Engineer: The target is a bacterial bulb-type lectin domain-containing protein: MSLPFTLPPVVPSENDRLHPGQSLQPGQYIDSANGQYRFIYQQDGNLVLYRGSHPLWAAASNGPTGHCIMQEDGNLVIYVNNTPIWASGTNGHPMGTLVMQNDGNAVIYGAVWASNTVQA

The starting binder is a nanobody, numbered sequentially rather than by an antibody scheme: QVQLQESGGGLVQAGGSLRLSCAGSGRTSGISFMAWFRQAPGKEREFVSSIDWSGGSTVYRDSVKGRFTIARDNAANAVYLQMNSLKPEDTAVYYCAAFDLRRPGQYWGQGTQVTVSS

Predicted complex (target, then binder):
């Protein structure tokens, strides 16, 4: 296996991923490591994947504003006032991590095996 | 598998009303929320309203608040969108969507045309 992850530069404001339980507030985003692609929860409430200024994909959630959360069950969900308005439909993948990849794809990865040896 | 069928669209004059229906069939147990989206010609799809299945909490886009009302009928596996005070800018194909937060997948209907003439 080639090095599947080049160690990312320390980018204090940006990561290429949304970890389980993390959310995007309006205007927050994740960027691909190569800087070419942005997955953003916009101020207008839309969730959009851009290459530069060109949109490649959208949830079409614009209008109401809330937050977008990568849930621990593997589902990416947009909530407005605790009411869901859109979901990726990917629940059932515990510890799902959303990654904005250098190839322009946003992908949710889940665990398929673990040693279950997490240390305190 | 969930199948969704929208109905109730049509041609109406500005200021008029329509009631859209979305009937679900198949494996509809476990639907967590349902939503309406719309797409006008030459425009991107946009969110209209959603309703939480168990609690009945609702969300509306600002441009339809006070004019549109979403409602559910859990026994009929259906959701409705009452559209009052219609404007020409409400002209679009309206899509029903269902989401199961416990099982993978999102489900979409085929859409129903709403045309509001001035």
């Amino acid at each position: 296996m080639s090095l599947p992850f080049t160690l990312p530069p320390v980018v204090p404001s940006e990561n290429d991923r949304l970890h389980p339980g993390q959310s995007l507030q309006p205007g927050q985003y994740i960027d691909s490591a190569n800087g070419q692609y942005r997955f953003i929860y916009q101020q207008d409430g839309n969730l959009v994947l851009y290459r530069g200024s060109h949109p490649l994909w959208a949830a079409a959630s614009n209008g109401p504003t809330g937050h977008c959360i990568m849930q621990e069950d593997g589902n990416l969900v947009i909530y407005v006032n605790n009411t869901p308005i859109w979901a990726s439909g990917t629940n059932g993948h515990p510890m799902g991590t959303l990654v904005m990849q250098n190839d322009g794809n946003a992908v949710i990865y889940g665990a398929v095996w673990a040693s279950n040896t997490v240390q305190a | 598998q969930v199948q969704l069928q929208e109905s109730g669209g049509g041609l109406v004059q500005a200021g008029g009303s329509l009631r859209l229906s979305c009937a679900g069939s198949g494996r509809t147990s476990g639907i967590s929320f349902m939503a309406w989206f719309r797409q006008a010609p030459g425009k991107e799809r946009e969110f209209v309203s959603s309703i939480d299945w168990s609690g009945g909490s609702t969300v509306y886009r600002d441009s339809v608040k006070g004019r549109f009302t979403i409602a559910r009928d859990n026994a009929a596996n259906a959701v409705y969108l009452q559209m009052n005070s219609l404007k020409p800018e409400d002209t679009a194909v309206y899509y029903c969507a269902a989401f199961d937060l416990r099982r993978p997948g999102q489900y979409w209907g085929q859409g129903t045309q709403v045309t509001v003439s001035s």

Where does it sit?

Analyst: On the target's strand residues V80 and T83 to A87, and the loops around A60 and N91. All structures and binding outcomes here are computed, not measured.

The binder's F33, in CDR1, lies against target P84 through A87. In CDR2, S50 hydrogen-bonds to the target's P84 backbone, and V59 rests on its P64, V80, T83 and I85. Framework residues F37, R45, F47 and R61 meet the target's A60 loop, while CDR3 runs along its W86 to N91 stretch. Each round is compared with the reference, the best design so far.

Engineer: What happens with F33Y and R103F?

Analyst: Predicted affinity falls sharply, and no reliable pose emerges. Tyrosine adds a hydroxyl where F33 meets a largely nonpolar target patch, while phenylalanine removes a CDR3 charge. Either could be responsible.

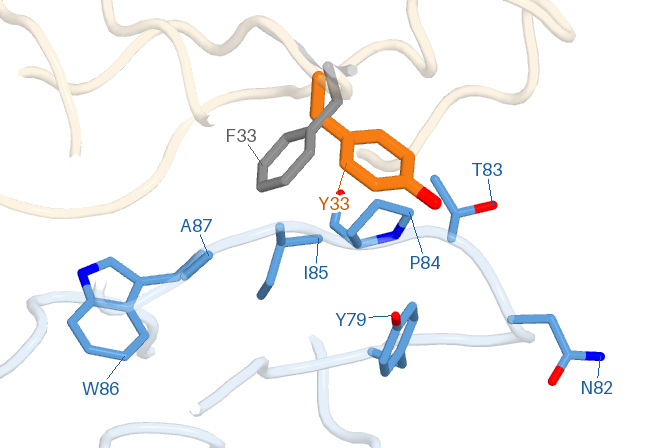
F33Y overlaid on the reference pose near target P84 to A87, with the old side chain gray, the new one orange and target residues blue. Only one of the repeated predictions is pictured each time, with dashes for its possible hydrogen bonds; a bond that most other predictions lack is treated as absent in the text.

Engineer: How about A35R with V59E?

Analyst: Computed binding goes far down, leaving the placement uncertain. The binder's A35, in CDR1, only grazes target I85, and V59 covers a mostly hydrophobic surface. Burying a charge at either position is plausibly costly.

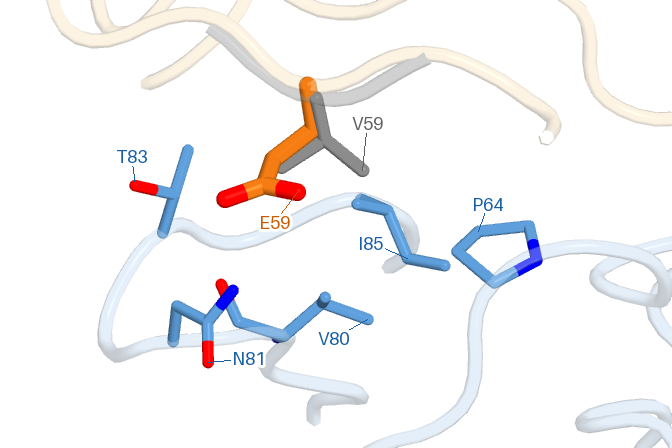
V59E overlaid on the reference pose near target P64, V80, T83 and I85.

Engineer: And F33Y paired with R102T?

Analyst: Predicted affinity falls steeply, with no dependable pose. The binder's R102, in CDR3, reaches target N91 through its backbone, which threonine could also do. Suspicion leans toward the recurring F33Y, without isolating it.

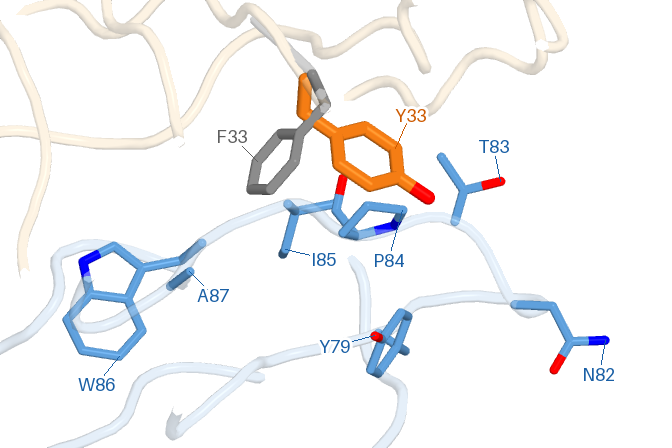
F33Y overlaid on the reference pose beside target P84 to A87.

Engineer: What do R102P and P104Y do?

Analyst: Computed binding goes down heavily, and the complex is poorly defined. Proline at 102 removes the backbone NH and restricts a loop that hydrogen-bonds to target N91. Meanwhile, tyrosine replaces the rigid P104, which brushes target G89 and N91. Both could reshape CDR3.

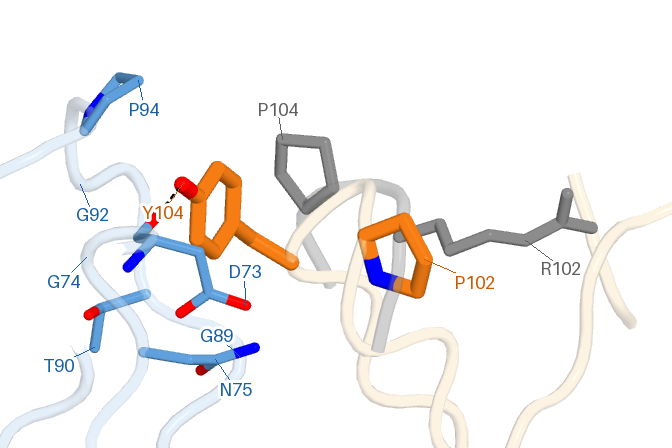
R102P and P104Y with target N75, G89, T90 and G92.

Engineer: What about R102Y?

Analyst: Predicted affinity rises, and this becomes the reference. Tyrosine keeps arginine's backbone hydrogen bond to target N91. Losing a charge or gaining a ring may suit the loop, but the unchanged contact doesn't explain the gain.

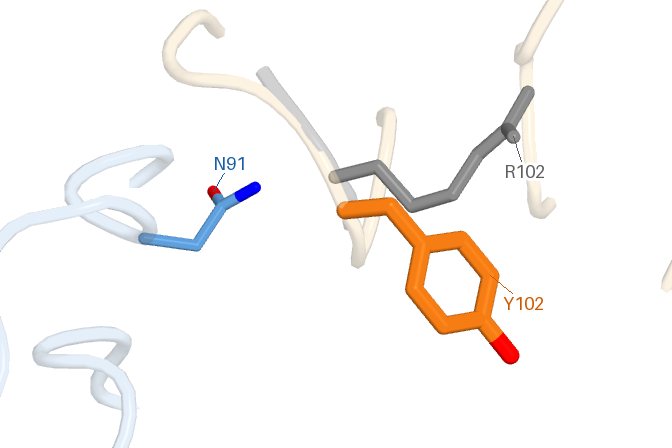
R102Y beside target N91.

Engineer: How do S50A and L101A fare?

Analyst: Computed binding goes down a long way, without a trustworthy pose. Alanine at 50 lacks the hydroxyl that bonds to the target's P84 backbone. At 101, in CDR3, it could still make leucine's backbone bond to target N91, so the missing hydroxyl is the likelier cause.

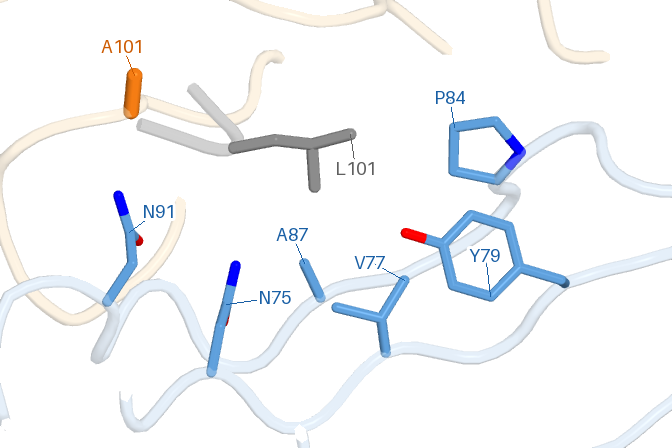
L101A overlaid on the reference pose near target Y79, P84, A87 and N91.

Engineer: And S50T with F99P?

Analyst: Predicted affinity falls. Threonine preserves the bond to target P84 and the packing on I85. Proline, however, gives up F99's contact with target W86 and A87 and merely skims G89. The binder's Y102 and R103 lose their bonds to target N91, and G105 switches its backbone partner from G89 to S88. That suggests proline disturbs CDR3, though neither mutation is tested alone.

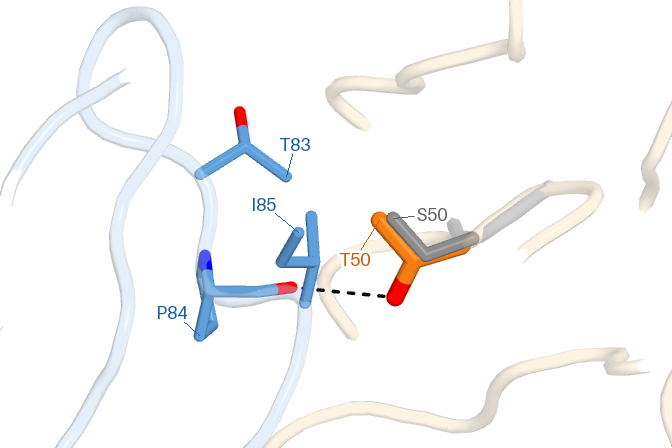
S50T with target T83, P84 and I85.

Engineer: What does F33L do?

Analyst: Computed binding goes sharply down, and the pose becomes unreliable. Leucine is still hydrophobic, but it probably cannot cover target P84 through A87 as the flat phenyl ring does.

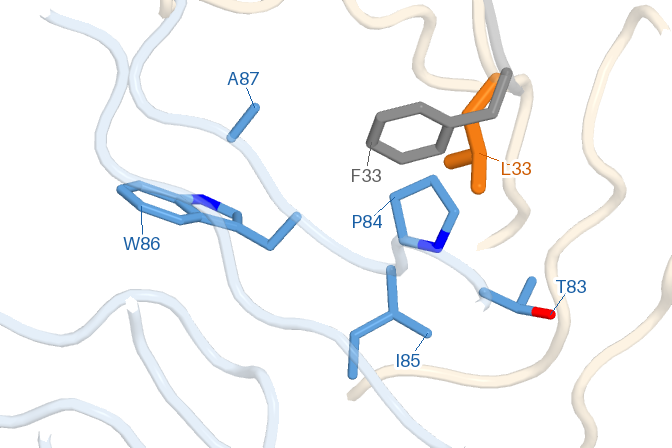
F33L overlaid on the reference pose against target T83 to A87.

Engineer: How about R103W and G105R?

Analyst: Predicted affinity falls a long way, with no clear placement. Both binder positions use their backbones, 103 to reach target N91 and 105 to pair with G89. Arginine in place of glycine may crowd that close approach, and the bulky tryptophan could contribute.

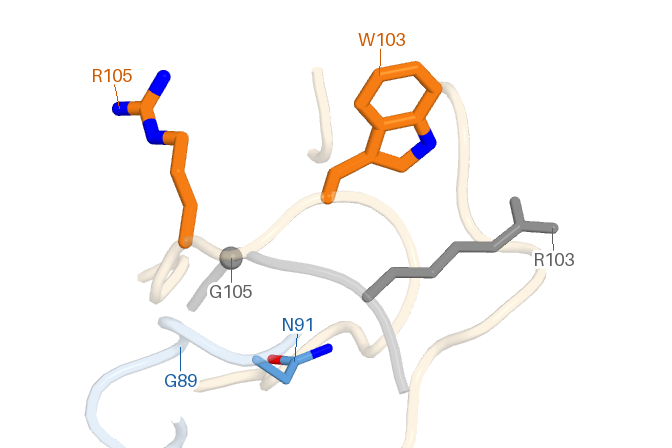
R103W and G105R near target G89 and N91.

Engineer: What comes of L101A with R103Y?

Analyst: Computed binding goes up, and both mutations enter the reference. A101 keeps the backbone bond to target N91, but Y103 has no lasting target contact. The binder's Y102 also loses its N91 bond, and F99 leaves target W86. These losses don't account for the gain, and neither mutation can take sole credit. Alanine is at least tolerated at 101 here, which adds to the suspicion of S50A.

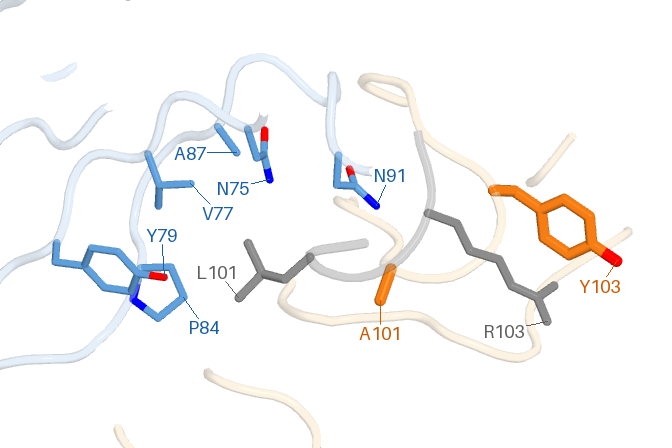
L101A and R103Y near target Y79, P84, A87 and N91.

Engineer: And F33Y with A101G?

Analyst: There is a large fall in predicted affinity, and no convincing pose. Glycine might loosen the backbone that bonds to target N91, while tyrosine again puts a hydroxyl by the P84 to A87 patch. Their effects can't be separated.

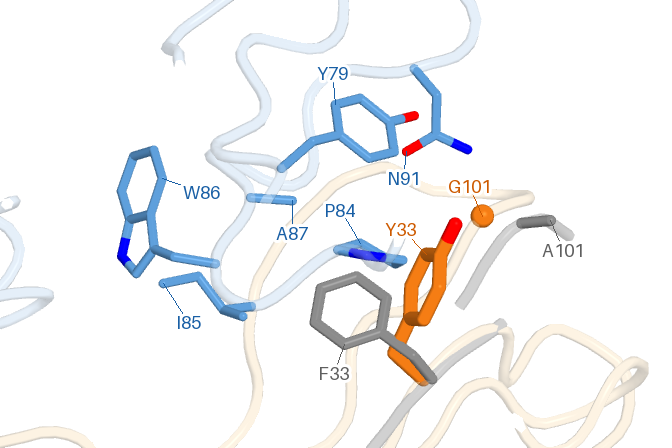
F33Y and A101G overlaid on the reference pose near target P84 to A87 and N91.

Engineer: What about S54E and A101L?

Analyst: Predicted affinity rises, making this the reference. The restored leucine keeps the backbone bond to target N91. Binder position 54, in CDR2, has no stable target contact as serine or glutamate. The added negative charge or the fuller side chain at 101 might help, but the contacts don't say which.

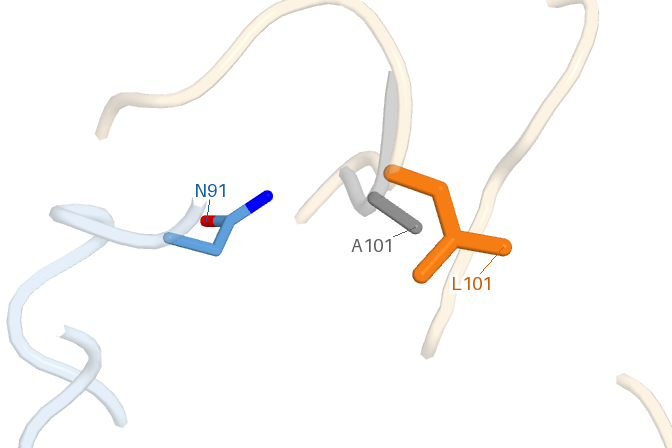
A101L beside target N91.

Engineer: How does F33W do?

Analyst: Computed binding goes down steeply, and no pose is dependable. Tryptophan is aromatic but larger, and may not fit against target P84 through A87. Taken with leucine's result, this suggests that shape matters as well as hydrophobicity.

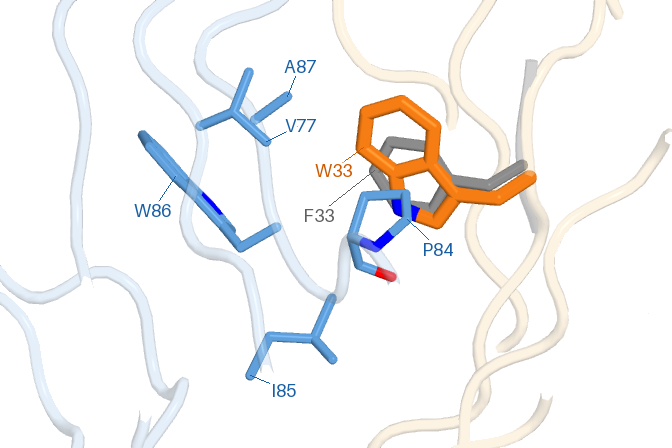
F33W with target V77 and P84 to A87.

Engineer: And F33L together with G105S?

Analyst: Predicted affinity falls heavily, leaving the complex uncertain. F33L has already done that alone by replacing the ring on the target's strand, so this says little about serine at the backbone pairing with target G89.

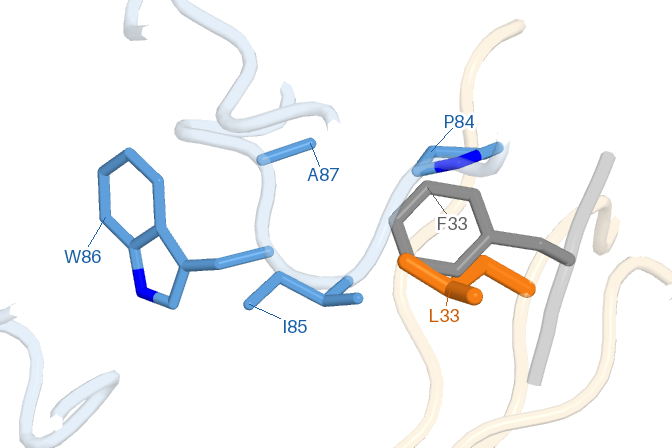
F33L beside target P84 to A87.

Engineer: What happens with P104K?

Analyst: Computed binding goes far down, with no reliable placement. In the reference, the binder's P104 rests against target N91. Flexible, charged lysine removes the ring that makes this contact and probably holds CDR3 in shape.

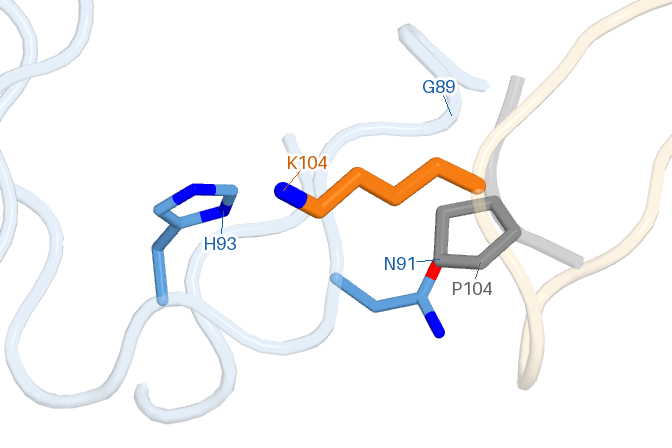
P104K near target G89, N91 and H93.

Engineer: How about L101T and G105P?

Analyst: Predicted affinity falls greatly, and the pose is unresolved. Threonine adds a polar branch beside the backbone bond to target N91. Proline lacks glycine's flexibility and backbone NH, so it could upset the pairing with target G89, though it isn't tested alone.

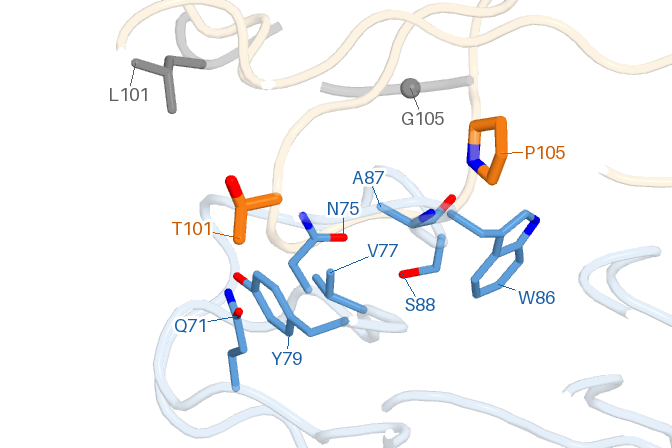
L101T and G105P overlaid on the reference pose near target Y79, W86, A87 and S88.

Engineer: And P104K with Q106K?

Analyst: Down goes computed binding, by a wide margin and without a credible pose. The binder's Q106 bonds to the target's A87 backbone and lies against S88. Lysine could disturb that, but P104K is enough by itself to cause such a drop.

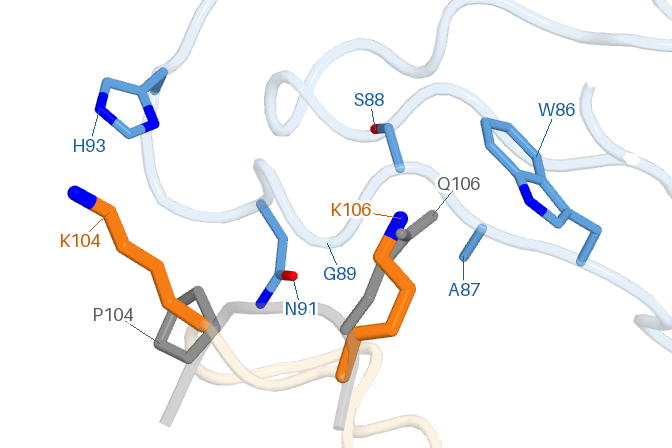
P104K and Q106K near target A87, S88, G89 and N91.

Engineer: What do W53L and Q106N do?

Analyst: Predicted affinity falls sharply. Yet the binder's N106 bonds to the backbones of both target A87 and S88, and Y102 and Y103 regain backbone bonds to N91. Position 53, in CDR2, has no persistent target contact before or after. Tryptophan may support the binder's own loops, or the shorter asparagine may strain CDR3, but the contacts offer no explanation. Extra hydrogen bonds don't guarantee a better prediction.

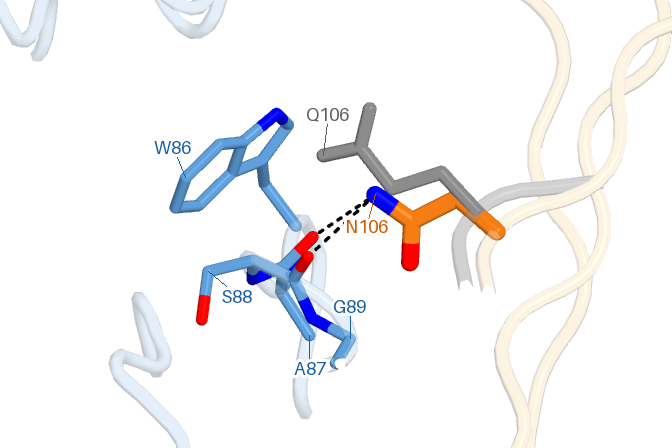
Q106N with target W86, A87, S88 and G89.

Engineer: Which design comes out best overall?

Analyst: The one carrying S54E, R102Y and R103Y, with leucine back at 101: QVQLQESGGGLVQAGGSLRLSCAGSGRTSGISFMAWFRQAPGKEREFVSSIDWEGGSTVYRDSVKGRFTIARDNAANAVYLQMNSLKPEDTAVYYCAAFDLYYPGQYWGQGTQVTVSS

Its predicted affinity is far above the starting design's, and its modelled interface is confident.

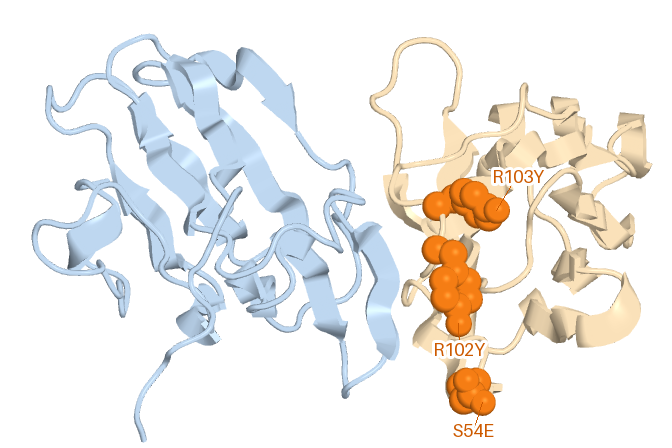
The whole final complex, with the target pale blue, the binder pale orange and side chains that differ from the start as orange spheres.

Engineer: So what does this target want from a binder?

Analyst: The predictions favor a closely fitting nonpolar cover for its strand around P84 and I85. That means phenylalanine at binder position 33, since leucine and tryptophan each do badly alone and every pair containing tyrosine does too. With less certainty, they favor a small hydroxyl-bearing residue at 50, valine at 59 and phenylalanine at 99. Framework residues F37, R45, F47 and R61 hold the target's A60 loop, but no substitutions test them.

The predictions also favor a CDR3 shaped for hydrogen bonding along target A87 to N91. The binder's D100 and L101 reach N91 through their backbones, P104 rests on it, G105 pairs with G89, and Q106 bonds to A87. The retained mutations all lack steady target contacts in the best design, so their benefit may be indirect: tyrosines replacing arginines at 102 and 103, and possibly glutamate at 54.

The clearest things to avoid are replacing F33 or putting lysine at 104. Paired mutations also argue, less firmly, against charges at 35 and 59, new prolines in CDR3, any side chain at 105, and changing W53 and Q106 together.